The site on ParE, a plasmid stabilization system protein from Propionibacteriaceae, mixes acidic and greasy side chains across a mostly helical surface. A binder has to cover the nonpolar parts without stripping water from carboxylates and leaving them unpaired.

Target: MSRPLHYSPEALAQLDELEIYLVERAGPRIADAYLDRLLAYCDRLAEDPIVGHHRDDLLPGLMTRVFEKSRVVCFLQTSSGVHVIAIYGSGQDWEHHLRDSAP

Starting antibody Fv: VH: QVQLLQSGAELVRPGASVTLSCKASGYTFRSRLMHWVKQTPVRGLDWIGAFLRKYVLSASNQKVKGRAILTADKSSSTAYMELRSLTSEDSAVYYCTRNRRRAALGVWGTGTTVTVSS VL: DVLMTQTPLSLPVSLGGQASISCRSSQSLLDGFGNTVLEWYLQKPGQSPKLLIYKASNRASGVPDRFSGSGSGTDFTLKISRVETEDLGVYYCFQFRLFPLTFGGGTKLEIK

Modelled complex:
């Protein structure tokens, strides 16, 4: 059984920026293939059992998973489904950014 | 530089459909995030929806819900919005727009005026 | 839905004067990453909207420094010092924190 999968506006913008980056670096065919795999991976986040590394220390309810050792997918599970709220490169200092923005 | 060139004005009858186009120039369109925005004098700017690759997000606006179909043709670098079952309330200027750098709607199309007349 | 309320609806101003436009959101526009996801746009007569301010306070490329944005949470302000004729038009605030994305109702800046 799977739940609805949602993307935040920021997560969609990050996916768009990633496509631009990949096209410039590796060309359109490689970029398309990578994004198709990443999006399929995100679809599977909403399948039961929902599995990820729990990071309540960064944001209440936050879960993370790493895609192909290259992207960290940040997501939440709510009553309305699974929400992808950000996608960062594995080398980014995303944990520091999240800690600074927590209430 | 990216420019968004939109199709020309449309005069249509109530109940008909119209398809608006938005062509990206100066840069290859590659399943990029594209937003559509409606403008009327009374309500100003209203976000309609967005398209990214195979994912479509539409506004829950009751006036356009289920009647807007967003698509794109990667080979021609063109995004499309089809509006079905038109009424006089759909008479508006329609923009395509996309993010640029750090802004959600950094690049705007030229706009297409749709007039729905009886 | 996030409701965006702009005031005033019409703002008459003298050339060289100052203008202040308010935008209030029904929900916080601070995301979990410390970004205030609010933008300001200007639509001059006969033109498409153009970005002025992103993330509440950052001027877009080519925007004069007499434009400044401020605020956080739910209350935001766009200020224009020494208004020029090229500044006339309709100003919109816009949030992209949550779908559906929403605009304020607009503020028409016009000459007294």
């Amino acid at each position: 059984m799977s739940r609805p999968l949602h993307y935040s506006p920021e997560a969609l913008a990050q996916l768009d920026e990633l496509e631009i980056y990949l096209v410039e670096r590796a060309g359109p065919r490689i970029a398309d293939a990578y994004l198709d795999r990443l999006l399929a991976y995100c679809d599977r986040l909403a399948e039961d059992p929902i599995v990820g590394h729990h990071r309540d220390d960064l944001l209440p309810g936050l879960m993370t998973r790493v895609f192909e050792k290259s992207r960290v997918v940040c997501f939440l599970q709510t009553s309305s489904g699974v929400h992808v709220i950000a996608i960062y490169g594995s080398g980014q200092d995303w944990e520091h950014h999240l800690r600074d923005s927590a209430p | 530089q990216v420019q968004l060139l939109q199709s020309g004005a449309e005069l249509v009858r109530p109940g008909a459909s119209v398809t608006l186009s938005c062509k990206a120039s100066g840069y290859t369109f590659r399943s990029r995030l594209m937003h559509w925005v409606k403008q009327t004098p009374v309500r100003g700017l209203d976000w309609i929806g967005a398209f990214l690759r195979k994912y479509v997000l539409s506004a829950s606006n009751q006036k356009v819900k289920g009647r807007a179909i967003l698509t794109a043709d990667k080979s021609s670098s063109t995004a499309y919005m089809e509006l079905r079952s038109l009424t006089s309330e759909d008479s508006a200027v329609y923009y395509c727009t996309r993010n640029r750098r750090r802004a959600a709607l950094g690049v705007w199309g030229t706009g297409t005026t749709v007039t729905v007349s009886s | 839905d996030v409701l965006m309320t702009q005031t005033p609806l019409s703002l008459p101003v003298s050339l060289g004067g100052q203008a202040s436009i308010s935008c209030r959101s029904s929900q916080s526009l601070l995301d979990g990453f410390g970004n205030t996801v609010l933008e300001w746009y200007l639509q001059k007569p006969g033109q498409s909207p153009k970005l002025l301010i992103y993330k509440a306070s950052n001027r877009a490329s080519g925007v004069p420094d007499r434009f400044s944005g401020s605020g956080s949470g739910t209350d935001f302000t766009l200020k224009i010092s020494r208004v020029e004729t090229e500044d006339l038009g309709v100003y919109y605030c816009f949030q992209f924190r949550l779908f559906p994305l929403t605009f304020g109702g607009g503020t028409k800046l016009e000459i007294k």

All structures and effects here come from a structural model, so they are plausible predictions that no experiment has checked. Numbering is sequential along each chain, with binder residues marked VH or VL.

At the start, VH Arg30 and Arg53 pair with target acids, VL Phe33 lies against a patch around ParE Tyr88, and CDR-L3 covers ParE Pro9. Each mutant is made from the working design, meaning the best so far, and compared with it.

## Mutant 1

VH Tyr55 to Met, together with VL Phe33 to Tyr, is expected to hurt badly. Beforehand, VH Tyr55 rests on ParE Leu39, and VL Phe33 on ParE Ile85, Ala86, Tyr88, His97 and Leu98. The model cannot place the mutant reliably, so there are no new contacts to show whether the lost ring or the added hydroxyl is responsible.

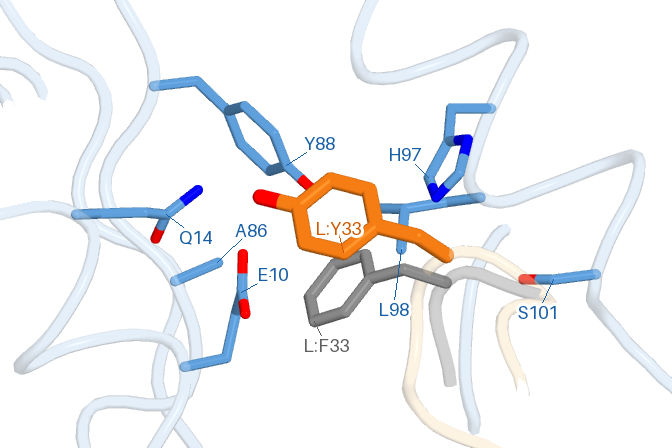
VL Phe33 to Tyr is overlaid on the earlier pose, with the old side chain gray, the new one orange, and ParE residues including Tyr88, His97 and Leu98 blue. Throughout, dashed lines are the polar contacts of just the one model drawn; the text counts only contacts that most of the models share.

## Mutant 2

VH Ser31 to Glu and VH Arg101 to Phe leave predicted binding about the same. The serine has no lasting contact, and its replacement only grazes ParE Glu19. Either residue at VH 101 just reaches ParE Glu17. Both edits seem peripheral, and neither is kept.

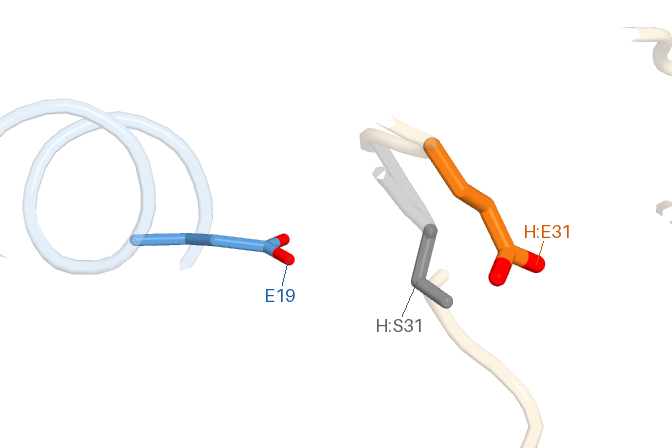
VH Ser31 to Glu is shown beside ParE Glu19.

## Mutant 3

With VH Arg30 to Tyr and VH Arg53 to Tyr, the Fv is far less likely to bind, by the model. Both arginines form salt bridges to ParE Asp32, and VH Arg53 also reaches ParE Glu19 and Asp36. No dependable pose emerges afterward, probably because neutral tyrosines cannot balance this acidic cluster.

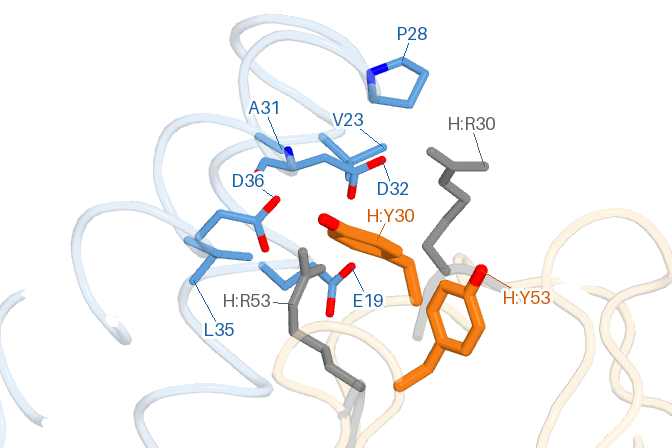
VH Arg30 to Tyr and Arg53 to Tyr are overlaid on the earlier pose near ParE Glu19, Asp32 and Asp36.

## Mutant 4

Pairing VH Leu33 to Ile with VL Gly32 to Arg makes little predicted difference. Isoleucine still meets ParE Leu12 and Asp16, though the backbone hydrogen bond to Asp16 goes. VL Arg32 loses glycine's backbone bond to ParE Ser101 and merely brushes ParE Leu59 and Leu76, which offer its charge no partner. The working design stands.

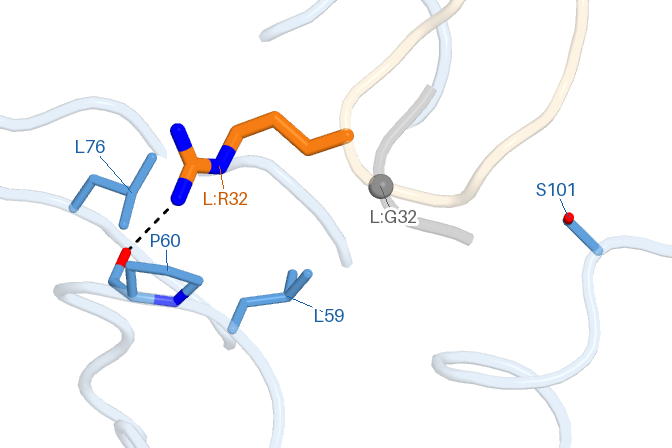
VL Gly32 to Arg appears with ParE Leu59, Pro60, Leu76 and Ser101.

## Mutant 5

VL Phe33 to Asn plus VL Phe99 to Ser is expected to hurt. The asparagine leaves the nonpolar patch to hydrogen-bond with ParE Glu10, the serine gives up the ring's contact with ParE Pro9 and Leu12, and the pose moves. Lost hydrophobic burial at one or both positions is the likely cost.

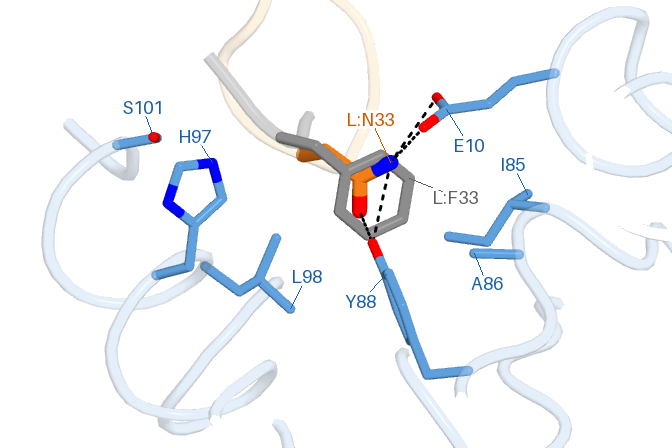
VL Phe33 to Asn is drawn with ParE Glu10 and the patch around Tyr88 and Leu98.

## Mutant 6

The prediction holds steady for VH Ser31 to Gly with VH Arg101 to Gly. Neither glycine makes a stable contact, and the old side chains offer only a glancing approach to ParE Glu17, so there is apparently little to lose. The starting Fv remains the working design.

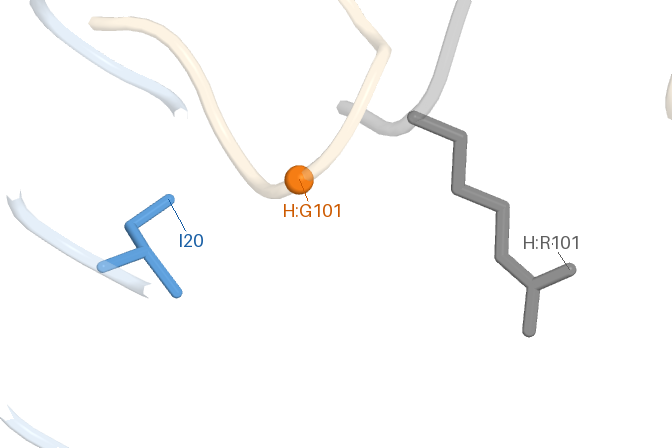
VH Arg101 to Gly is shown near ParE Ile20.

## Mutant 7

VH Lys54 to Arg with VL Gly32 to Ile is expected to help, and both edits enter the working design. VL Ile32 trades the backbone bond to ParE Ser101 for nonpolar contact with ParE Leu59 and Ile85, a better chemical match than arginine offers there. VH Arg54 just reaches ParE Asp36, whereas the lysine has no steady partner.

The contacts point toward the isoleucine, but the edits are not tested separately. Elsewhere, VH Asn99 gains a hydrogen bond to ParE Asp16, and VL Asp31 ends up near the like charge of ParE Glu10.

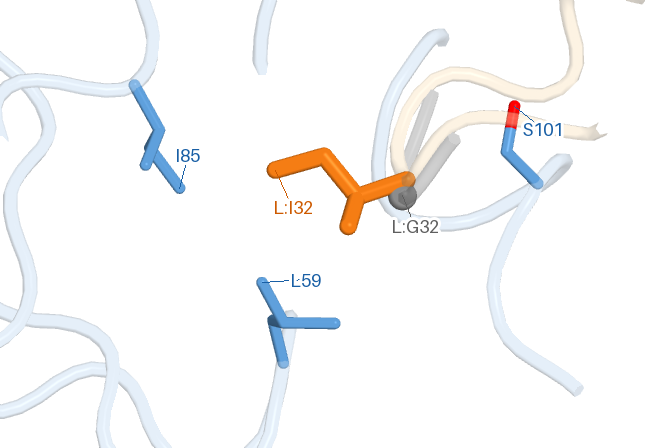
VL Gly32 to Ile appears with ParE Leu59, Ile85 and Ser101.

## Mutant 8

With VL Asp31 to Asn and VL Phe99 to Trp, binding becomes more likely, by the model, and both are kept. The neutral amide lies against ParE Glu10 and hydrogen-bonds to it, replacing a probable repulsion. Tryptophan retains ParE Pro9 and Leu12, extends over Ser8, and hydrogen-bonds to the target backbone at Tyr7, which a phenyl ring cannot do. Together these gains seem to outweigh losing the salt bridge from VH Arg53 to ParE Asp36.

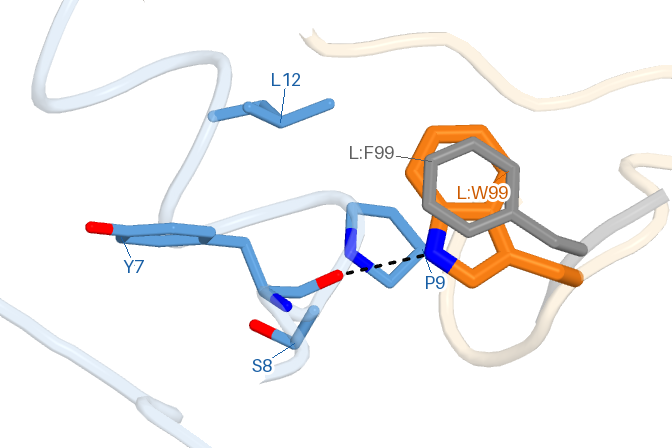
VL Phe99 to Trp is drawn with ParE Tyr7, Ser8, Pro9 and Leu12.

## Mutant 9

VL Phe33 to Leu and VL Val37 to Leu are expected to help, and they carry forward. VL Leu33 keeps ParE Tyr88 and Leu98 while exchanging Ala86 for Trp94. The longer VL Leu37 settles against ParE Glu10, which valine scarcely reaches. Neighboring VL Ile32 also picks up ParE Cys74 and Tyr88, suggesting that the whole loop fits more snugly.

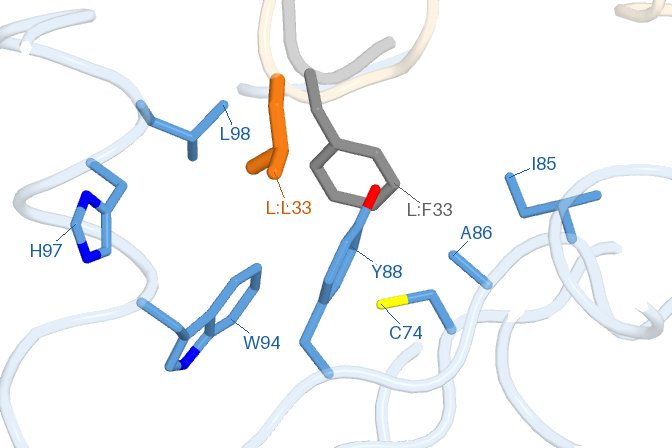
VL Phe33 to Leu is shown among ParE residues including Ala86, Tyr88, Trp94 and Leu98.

## Mutant 10

VH Arg32 to Leu with VL Leu98 to Ile makes binding less likely, by the model. In the working design, VH Arg32 lies along ParE Asp16 and Ile20 and forms a salt bridge with that aspartate. Leucine only skims ParE Asp16 and Glu19, and adjacent VH Leu33 loses its contact with ParE Ala13 and its backbone bond to Asp16. VL 98 grazes ParE Pro9 either way, so the VH edit is the likelier cause, though unproven.

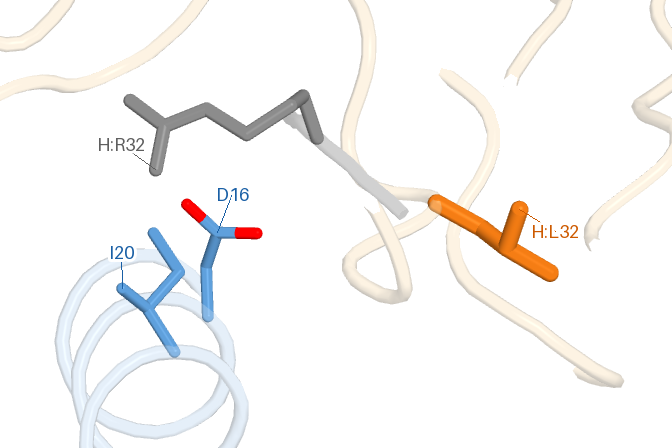
VH Arg32 to Leu appears beside ParE Asp16 and Ile20.

## Mutant 11

No real change is predicted for VH Phe29 to Val and VH Leu52 to His, and they are not retained. VH 29 stays off the target, while histidine meets ParE Asp16 as leucine does. The salt bridges from VH Arg30 and Arg32 disappear, but VH Ser31 and the VH Arg32 backbone gain hydrogen bonds to ParE Asp16. Those bridges may therefore be replaceable when other polar contacts form.

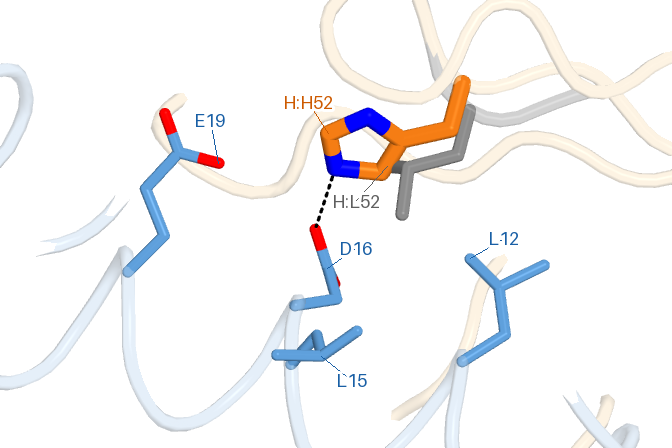
VH Leu52 to His is drawn with ParE Leu12, Leu15, Asp16 and Glu19.

## Mutant 12

VH Asn99 to Arg plus VH Arg101 to Asn is expected to be neutral, so the working design stays. VH 99 exchanges hydrogen bonds to ParE Asp16 and Glu17 for a salt bridge to Glu17 and contact with Ala13, apparently an even trade. VH 101 loses only its faint touch on ParE Glu17.

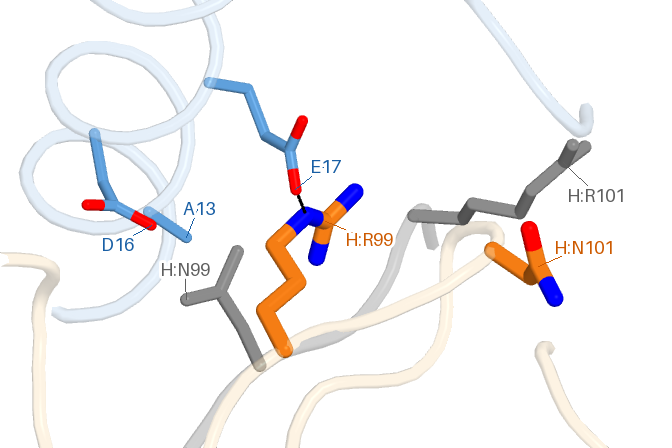
VH Asn99 to Arg and Arg101 to Asn are shown with ParE Ala13, Asp16 and Glu17.

## Mutant 13

Combining VH Arg30 to Asn with VL Trp99 to Leu leaves the Fv much less likely to bind, by the model. Asparagine drops the salt bridge to ParE Asp32. Leucine holds only ParE Pro9, giving up Ser8, Leu12 and the bond to the Tyr7 backbone. VH Arg54 also lets go of ParE Asp32, and new salt bridges from VH Arg53 apparently cannot make up the combined loss.

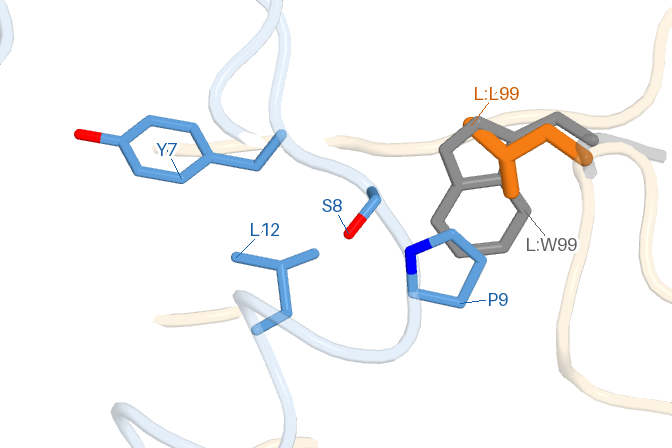
VL Trp99 to Leu appears with ParE Tyr7, Ser8, Pro9 and Leu12.

## Mutant 14

VH Phe29 to Ala and VL Arg97 to His are expected neither to help nor to hurt, and are set aside. Before and after, VH 29 has no stable target contact and VL 97 only brushes ParE Pro9, consistent with both being marginal to the interface.

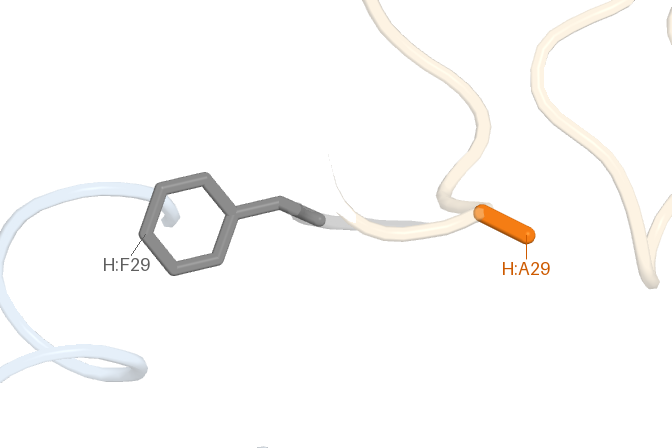
VH Phe29 to Ala is shown with the old binder overlaid on the new pose and no ParE residue near enough to draw.

## Mutant 15

VH Leu33 to Val together with VH Asn99 to Trp is expected to hurt. Valine loses ParE Ala13 and the backbone bond to Asp16. Tryptophan covers ParE Pro9, Leu12 and Ala13 but gives up the hydrogen bonds to Asp16 and Glu17. The Fv shifts, and VH Arg54 separates from ParE Asp32. Since VH Ile33 and Arg99 are tolerated in other mutants, the trouble may be valine's shorter reach, a bulky ring replacing a partner for the acids, or both.

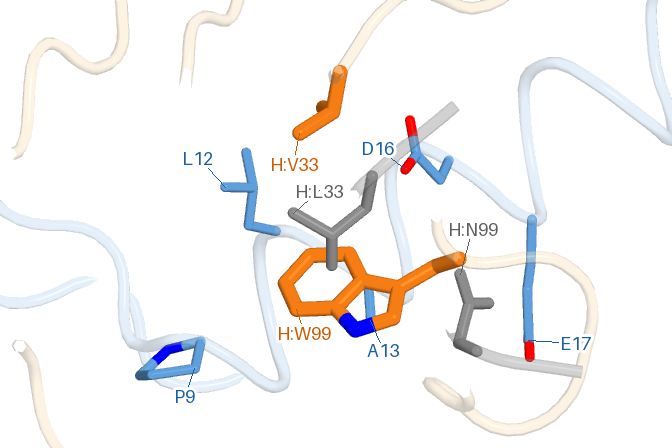
VH Leu33 to Val and Asn99 to Trp are drawn with ParE Pro9, Leu12, Ala13, Asp16 and Glu17.

## The resulting design

Mutant 9 is the best overall and is far more likely to bind than the start, by the model, with a confidently predicted interface. It carries VH Arg54 and VL Asn31, Ile32, Leu33, Leu37 and Trp99.

Final Fv: VH: QVQLLQSGAELVRPGASVTLSCKASGYTFRSRLMHWVKQTPVRGLDWIGAFLRRYVLSASNQKVKGRAILTADKSSSTAYMELRSLTSEDSAVYYCTRNRRRAALGVWGTGTTVTVSS VL: DVLMTQTPLSLPVSLGGQASISCRSSQSLLNILGNTLLEWYLQKPGQSPKLLIYKASNRASGVPDRFSGSGSGTDFTLKISRVETEDLGVYYCFQFRLWPLTFGGGTKLEIK

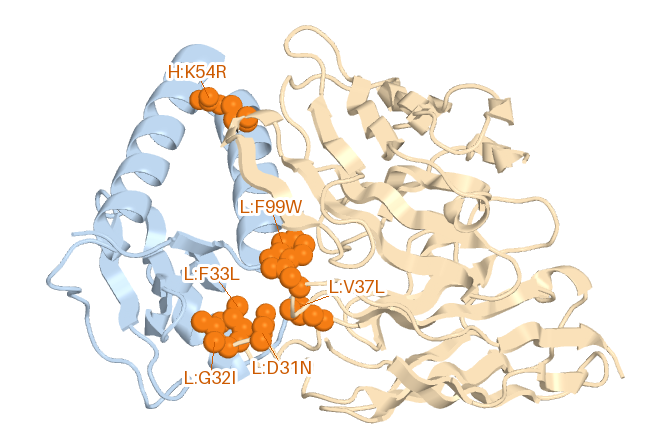
The whole final complex has ParE in pale blue, the Fv in pale orange, and side chains that differ from the start as orange spheres.

Because the edits come in pairs, preferences at single positions are inferences. On VL, the predictions favor aliphatic side chains at 32 and 33 for the patch that includes ParE Leu59, Ile85, Tyr88, Trp94 and Leu98. They also favor neutral VL Asn31 and Leu37 against ParE Glu10, and VL Trp99 to cover ParE Pro9 and Leu12 while bonding to the target backbone.

On VH, they favor arginines at 30, 32 and 54 facing the acids, with Arg54 now bridging ParE Glu19, Asp32 and Asp36. VH 99 suits a polar or positive side chain, while VH Leu33, Tyr55 and Leu57 cover the nonpolar surface around ParE Leu12, Leu15 and Leu39. VH 29, 31 and 101 tolerate the edits tried. The predictions argue against stripping charge opposite the acidic cluster, putting a bulky aromatic at VH 99, shrinking VL 99, or making VL 33 polar.